Designing a minibinder for a DUF4783 domain

The target is a DUF4783 domain-containing protein from a Saprospiraceae bacterium. The binding site is a face of beta strands and nearby loops, with a mix of aromatic, polar and charged side chains.

Target sequence: MRLPLIVVLSIFGLSAQTQGFSNFLDLMRKSDLNSMAEMMDQRMQYCFNDQIEIADKSVVIKALKAFLDRNVPKSIQPVHKGNSKGDDSSFTIATMESLNGRKYRIYLYGEAVHSKFLIKELRIDPL

The starting binder is a helical protein of 82 residues: SINIIIGIAIIYEILNTRDREEQLRLARELIRVVEELEREGYEFAEEALRILREGERGSPEELVIALYYVLGMLREAAKRSA

All structures and outcomes here are computed, and none has been checked by experiment. Each mutant is made from the working design, the best binder so far, and replaces it only if predicted to do better. Mutations are always in the binder.

1. If we change Leu15 to Phe, where the helix 1 leucine only grazes the target's Arg123, do we lose affinity? Yes, predicted affinity falls sharply. The ring packs against Arg123, but the binder shifts, and its Asn16 and Arg75 lose hydrogen bonds to the target's Arg123 and Tyr107. The extra bulk probably unsettles the fit.

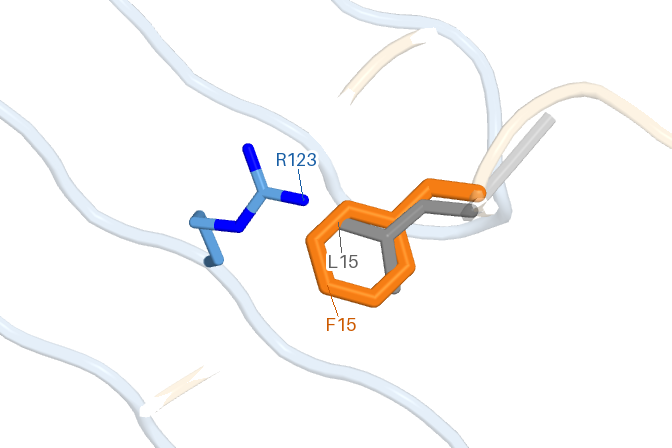
Leu15 to Phe beside the target's Arg123, with the old binder laid onto the new pose, the old side chain gray, the new one orange and target residues blue. The close-ups each come from a single predicted structure, whose polar contacts are dashed; the text follows the consensus of the predictions, so the two can differ.

2. Val64, in helix 4, rests against the target's Arg105. Were the binder to mutate Val64 to Phe, how would it fare? Likely worse than the working design. Phe also rests on Arg105, but neighboring contacts rearrange: the binder's Tyr68 picks up the target's Arg105 and Arg123 while leaving Phe91. The ring may be too large to leave its neighbors in place.

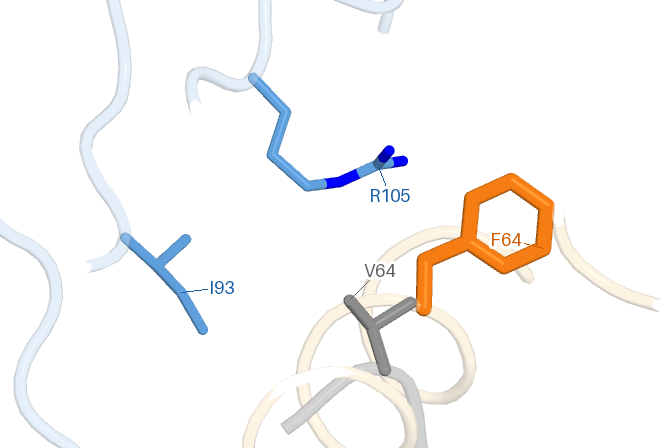
Val64 to Phe, with the target's Ile93 and Arg105.

3. Tyr69 hydrogen-bonds to the target's His80 and packs against His80, Gly82 and Phe91. Does Tyr69 to Asp compromise recognition? No, predicted recognition improves, and Asp69 joins the working design. Asp keeps both interactions with His80 and gives up the others, while the binder's Glu76 settles against the target's Ser84. A short polar partner for His80 seems sufficient, and may let the helix sit better.

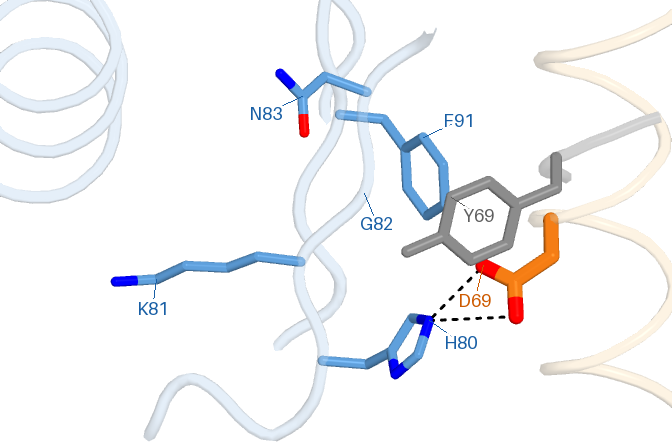
Tyr69 to Asp, with the target's His80, Gly82 and Phe91.

4. Gly72 offers only a backbone hydrogen bond to the target's Ser84. If we change Gly72 to His, do we lose affinity? No, we are predicted to gain it, and His72 is carried forward. The ring nestles among the target's Asn83, Ser84, Ser89, Ser90, Phe91 and Tyr109 and hydrogen-bonds to the Ser84 backbone. The binder's Glu76 also gains a hydrogen bond to the target's Ser89. A polar ring appears to suit this partly polar, partly aromatic space that glycine leaves empty.

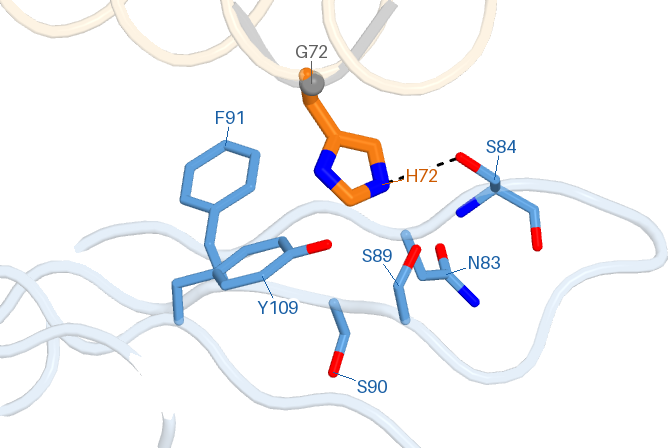
Gly72 to His, among the target's Asn83, Ser84, Ser89, Ser90, Phe91 and Tyr109.

5. Tyr68 lies on the target's Phe91, Ile93 and Tyr107. How would a mutant changing Tyr68 to Glu fare? Likely far worse than the working design. The model cannot place it reliably, so its contacts are unknown. Losing the ring and putting a charge on a hydrophobic patch are both plausible costs.

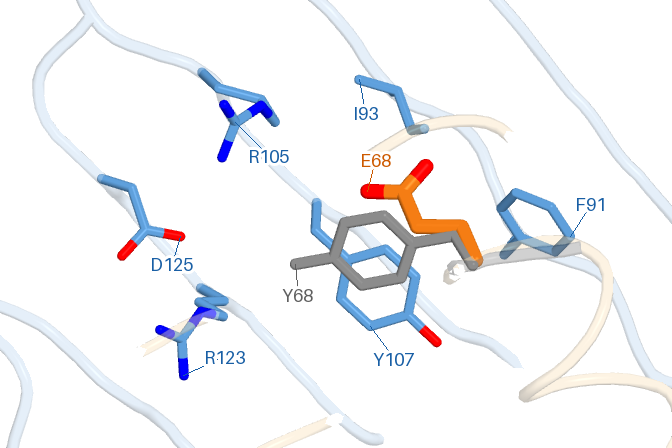
Tyr68 to Glu, laid onto the earlier design's pose, near the target's Phe91, Ile93 and Tyr107.

6. Does Tyr68 to Thr, an uncharged replacement for the ring on that same patch, compromise recognition? Yes, predicted recognition suffers badly. Again no dependable binding arrangement emerges, which suggests that charge alone does not explain the glutamate result.

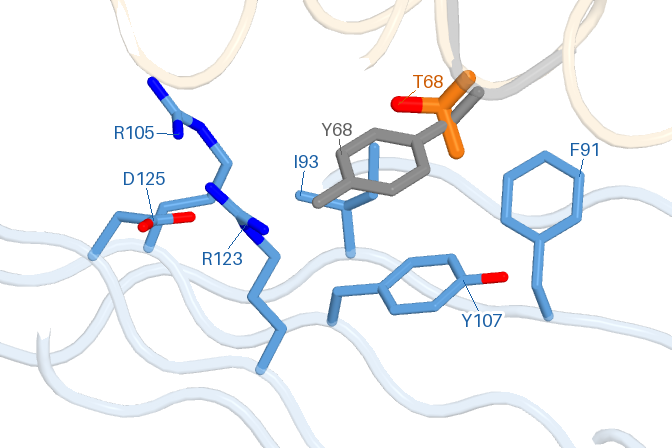
Tyr68 to Thr, near the target's Phe91, Ile93 and Tyr107.

7. Val64 leans on the target's Arg105, while Arg75 hydrogen-bonds to the target's Tyr107, packs on Tyr109 and forms a salt bridge with Glu121. If we change Val64 to Tyr and Arg75 to Ser, do we lose affinity? Yes, predicted affinity drops steeply. Tyr64 still meets Arg105, but Ser75 makes no lasting contact. The binder's Tyr12 and Arg18 also lose their links to the target's Glu121 and Asp50. Either mutation could contribute.

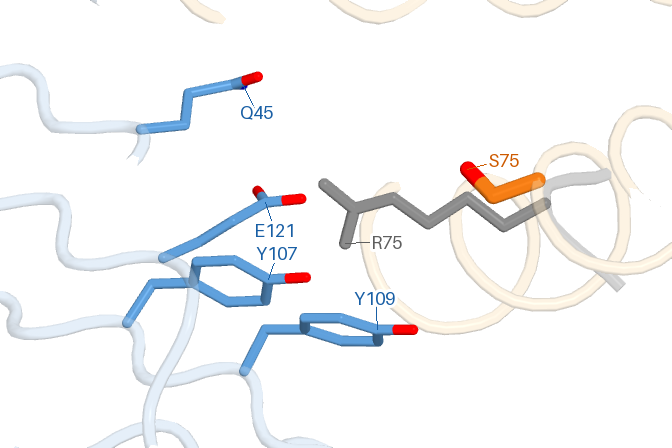
Arg75 to Ser, with the target's Tyr107, Tyr109 and Glu121.

8. Leu71 just brushes the target's Tyr107. Were we to mutate Leu71 to Tyr, how would the binder fare? Likely on par with the working design, which keeps its leucine. Tyr only skims the target's Gln45, Tyr107 and Glu121. The binder's His72 gains a hydrogen bond to Tyr107 as its Arg75 loses one, and its Tyr12 lets go of Glu121. Gains and losses may roughly cancel.

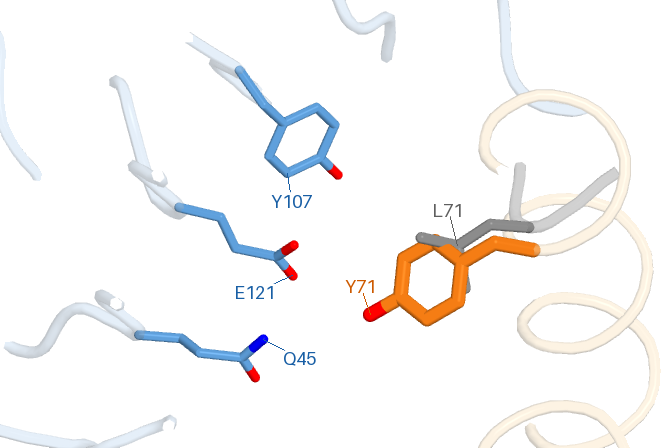
Leu71 to Tyr, with the target's Gln45, Tyr107 and Glu121.

9. Arg75 engages the target's Tyr107, Tyr109 and Glu121, and Lys79 hydrogen-bonds to the target's Tyr109 and pairs with Glu111. Do Arg75 to Asn and Lys79 to Tyr together compromise recognition? Yes, predicted recognition weakens. Neither new residue holds on to the target. Removing positive charge opposite its glutamates is a likely cause, though the mutations cannot be judged separately.

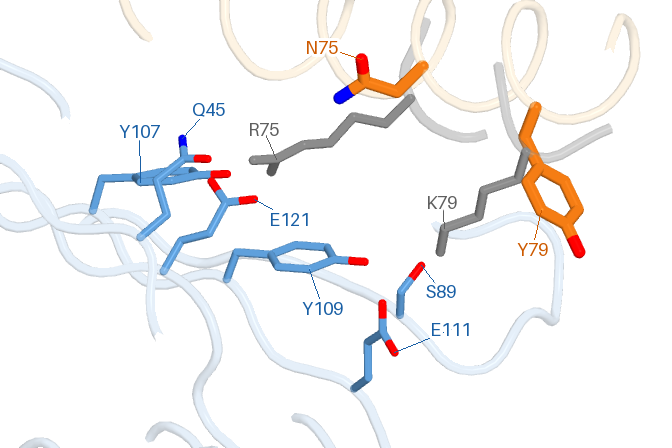
Arg75 to Asn and Lys79 to Tyr, with the target's Tyr107, Tyr109, Glu111 and Glu121.

10. Glu61 forms a salt bridge with the target's Arg105. If we change Glu61 to Gly, do we lose affinity? Yes, the predicted loss is large. Glycine hardly reaches Arg105. The missing charge pair probably matters, and glycine may also loosen the helix.

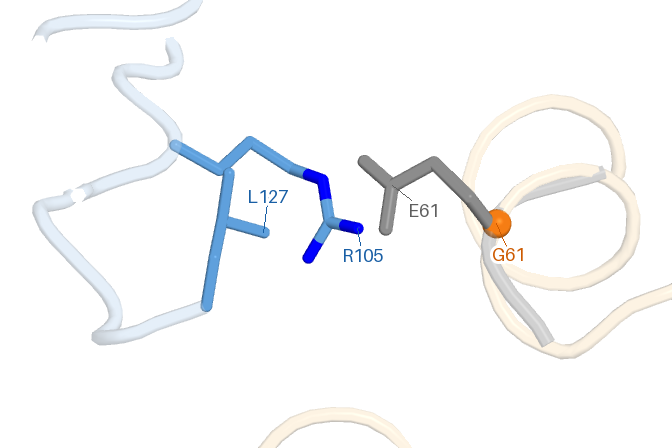
Glu61 to Gly, with the target's Arg105 and Leu127.

11. How would the binder fare on changing Tyr68 to Ile, setting a branched hydrocarbon where the ring meets the target's Phe91, Ile93 and Tyr107? Likely far worse than the working design. Ile touches the same residues, so the contacts alone do not explain the drop. A broad, flat ring may cover this patch more fully.

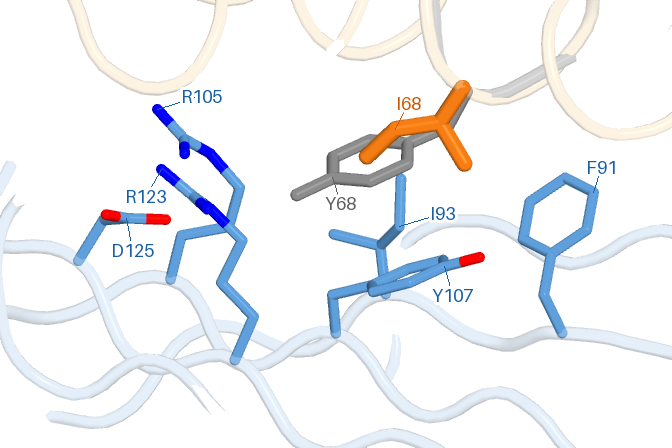
Tyr68 to Ile, against the target's Phe91, Ile93 and Tyr107.

12. In the working design, the Leu15 backbone hydrogen-bonds to the target's Arg123, and Glu61 pairs with the target's Arg105. Do Leu15 to Trp and Glu61 to Ser compromise recognition? Yes, severely, by prediction. Trp packs against Arg123, but the binder's Asn16 loses its hydrogen bond there, as with Phe15. Ser61 scarcely meets Arg105. Each mutation resembles an earlier costly one, so both may contribute.

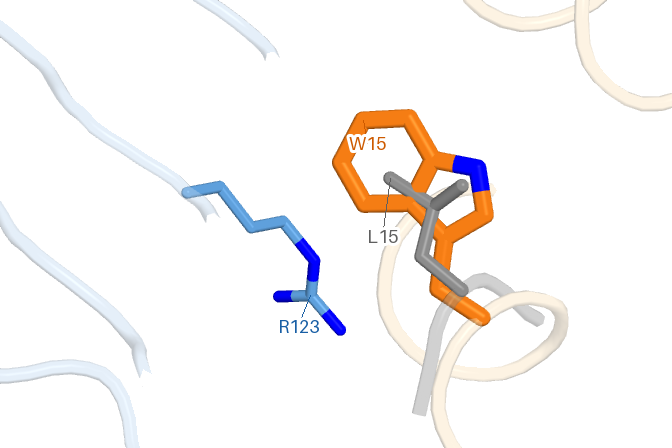
Leu15 to Trp, beside the target's Arg123.

13. If we change Val64 to Trp, where the valine touches the target's Arg105, do we lose affinity? Yes, predicted affinity falls a long way. Trp reaches the target's Val79, Ile93, Thr95, Arg105 and Leu127, but the binder's Glu61 loses its salt bridge to Arg105. The wider contact seems a poor trade for that charge pair.

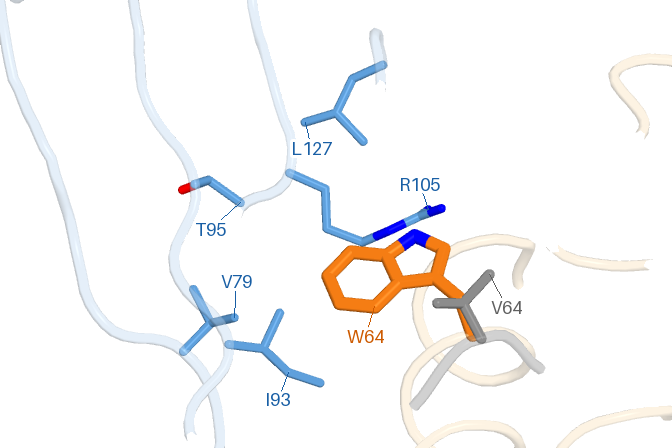
Val64 to Trp, with the target's Val79, Ile93, Thr95, Arg105 and Leu127.

14. Arg75 contacts the target's Tyr107, Tyr109 and Glu121. Glu76 hydrogen-bonds to the target's Ser89 and packs against Ser84 and the like-charged Asp87. How would the binder fare on changing Arg75 to Lys and Glu76 to Gln? Likely better than the working design, and both mutations are kept. Lys preserves the arginine's interactions, while Gln stays against Ser84 and Asp87 and now hydrogen-bonds to Asp87 instead of Ser89. Relief of charge repulsion is a plausible reason, though neither mutation is tested alone.

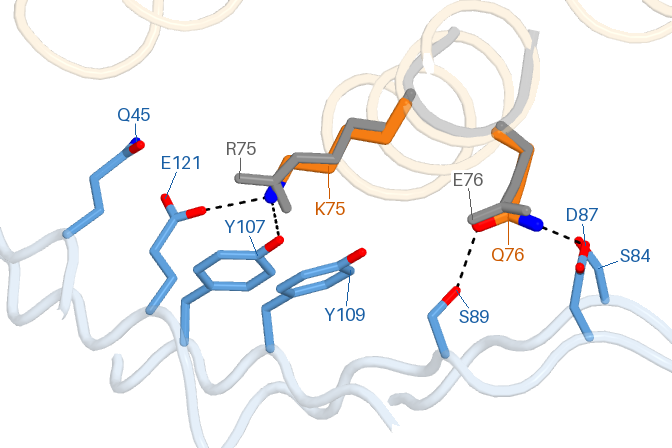
Arg75 to Lys and Glu76 to Gln, with the target's Ser84, Asp87, Tyr107, Tyr109 and Glu121.

15. His72 sits among the target's Asn83, Ser89, Ser90, Phe91 and Tyr109, while the binder's Arg80 has no persistent partner on the target. Do His72 to Val and Arg80 to Ser compromise recognition? Yes, predicted recognition is much poorer. Val touches only Ser84, Phe91 and Tyr109, Ser80 makes no lasting contact, and the binder's Lys75 loses its hydrogen bond to the target's Tyr107. Poorer filling at position 72 is the likelier cause, but an effect of Ser80 cannot be excluded.

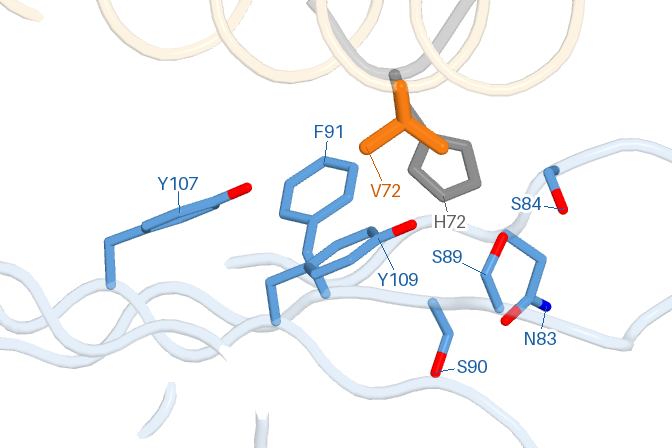
His72 to Val, with the target's Asn83, Ser84, Ser89, Ser90, Phe91 and Tyr109.

16. If we change Val64 to Asp, turning the side chain that rests on the target's Arg105 into an acid, do we lose affinity? Yes, predicted affinity falls. Asp forms a salt bridge with Arg105, but the binder's Glu61 loses its own. The charge pair is merely moved, perhaps at the cost of valine's nonpolar fit.

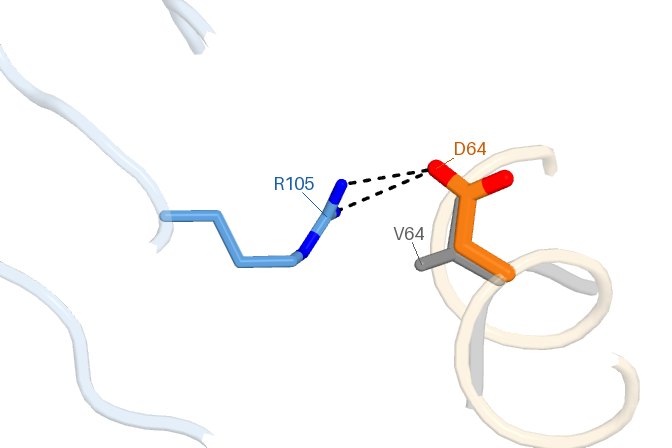
Val64 to Asp, beside the target's Arg105.

17. Were we to mutate Tyr68 to Gly, removing the side chain that lies on the target's Phe91, Ile93 and Tyr107, how would the binder fare? Likely far worse than the working design. The model finds no trustworthy placement, consistent with the ring anchoring the interface.

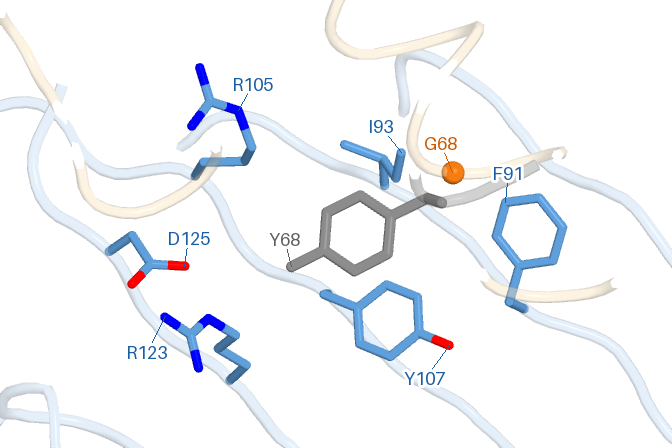
Tyr68 to Gly, near the target's Phe91, Ile93 and Tyr107.

18. Does Val64 to Glu, offering the target's Arg105 a longer acid in place of valine's packing, compromise recognition? Yes, predicted recognition declines. Glu pairs with Arg105 without displacing the binder's Glu61, although the binder's Lys79 loses a salt bridge to the target's Asp88. Competition for Arg105 therefore cannot explain both acids, and this position may simply prefer a compact nonpolar residue.

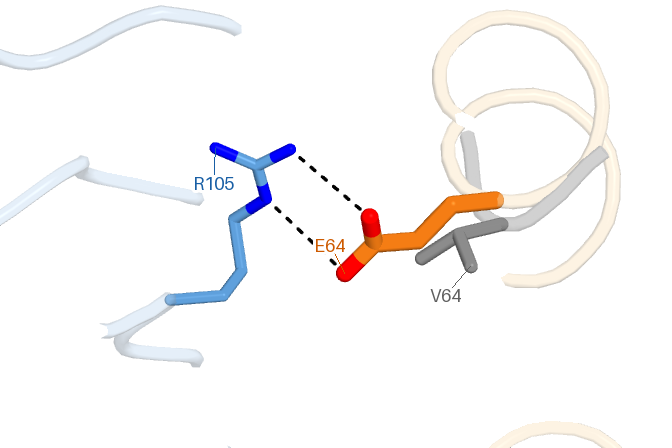
Val64 to Glu, beside the target's Arg105.

The best design overall is mutant 14, carrying Tyr69 to Asp, Gly72 to His, Arg75 to Lys and Glu76 to Gln. It is predicted to bind far better than the starting binder, and its interface is modelled with confidence.

Final sequence: SINIIIGIAIIYEILNTRDREEQLRLARELIRVVEELEREGYEFAEEALRILREGERGSPEELVIALYDVLHMLKQAAKRSA

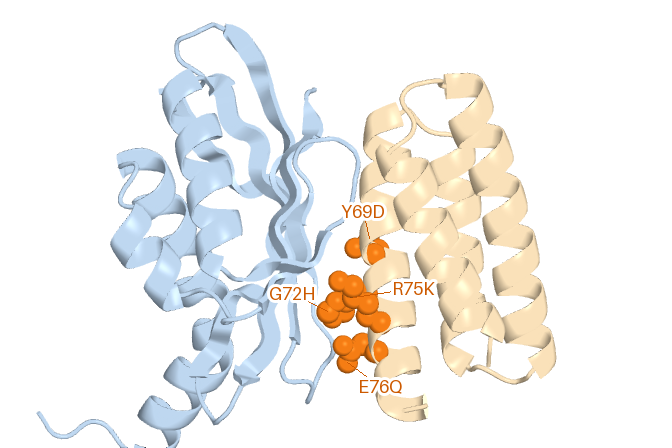
The final complex, with the target pale blue, the binder pale orange and side chains that differ from the start as orange spheres.

What does this target want from a binder? The predictions favor a helix 4 anchored by Tyr68 on the target's Phe91, Ile93 and Tyr107, and by the polar ring of His72 beside the target's Asn83, Ser89 and Tyr109. They favor an acid at binder position 61 and a compact valine at 64, both facing the target's Arg105, and a short aspartate at 69 for the target's His80. Near the target's acidic residues, the favored combination is a long positive side chain at 75, a neutral amide at 76 and lysine at 79, though these positions were only changed in paired mutations.

Helix 1 and the following loop supply further modelled contacts, left unmutated here: the binder's Tyr12 with the target's Gln45 and Glu121, Asn16 with Asp50 and Arg123, and Arg18 with Asp50. The predictions argue against bulky rings at binder positions 15 and 64, acids at 64, smaller or nonaromatic residues at 68, and giving up the salt bridge at 61.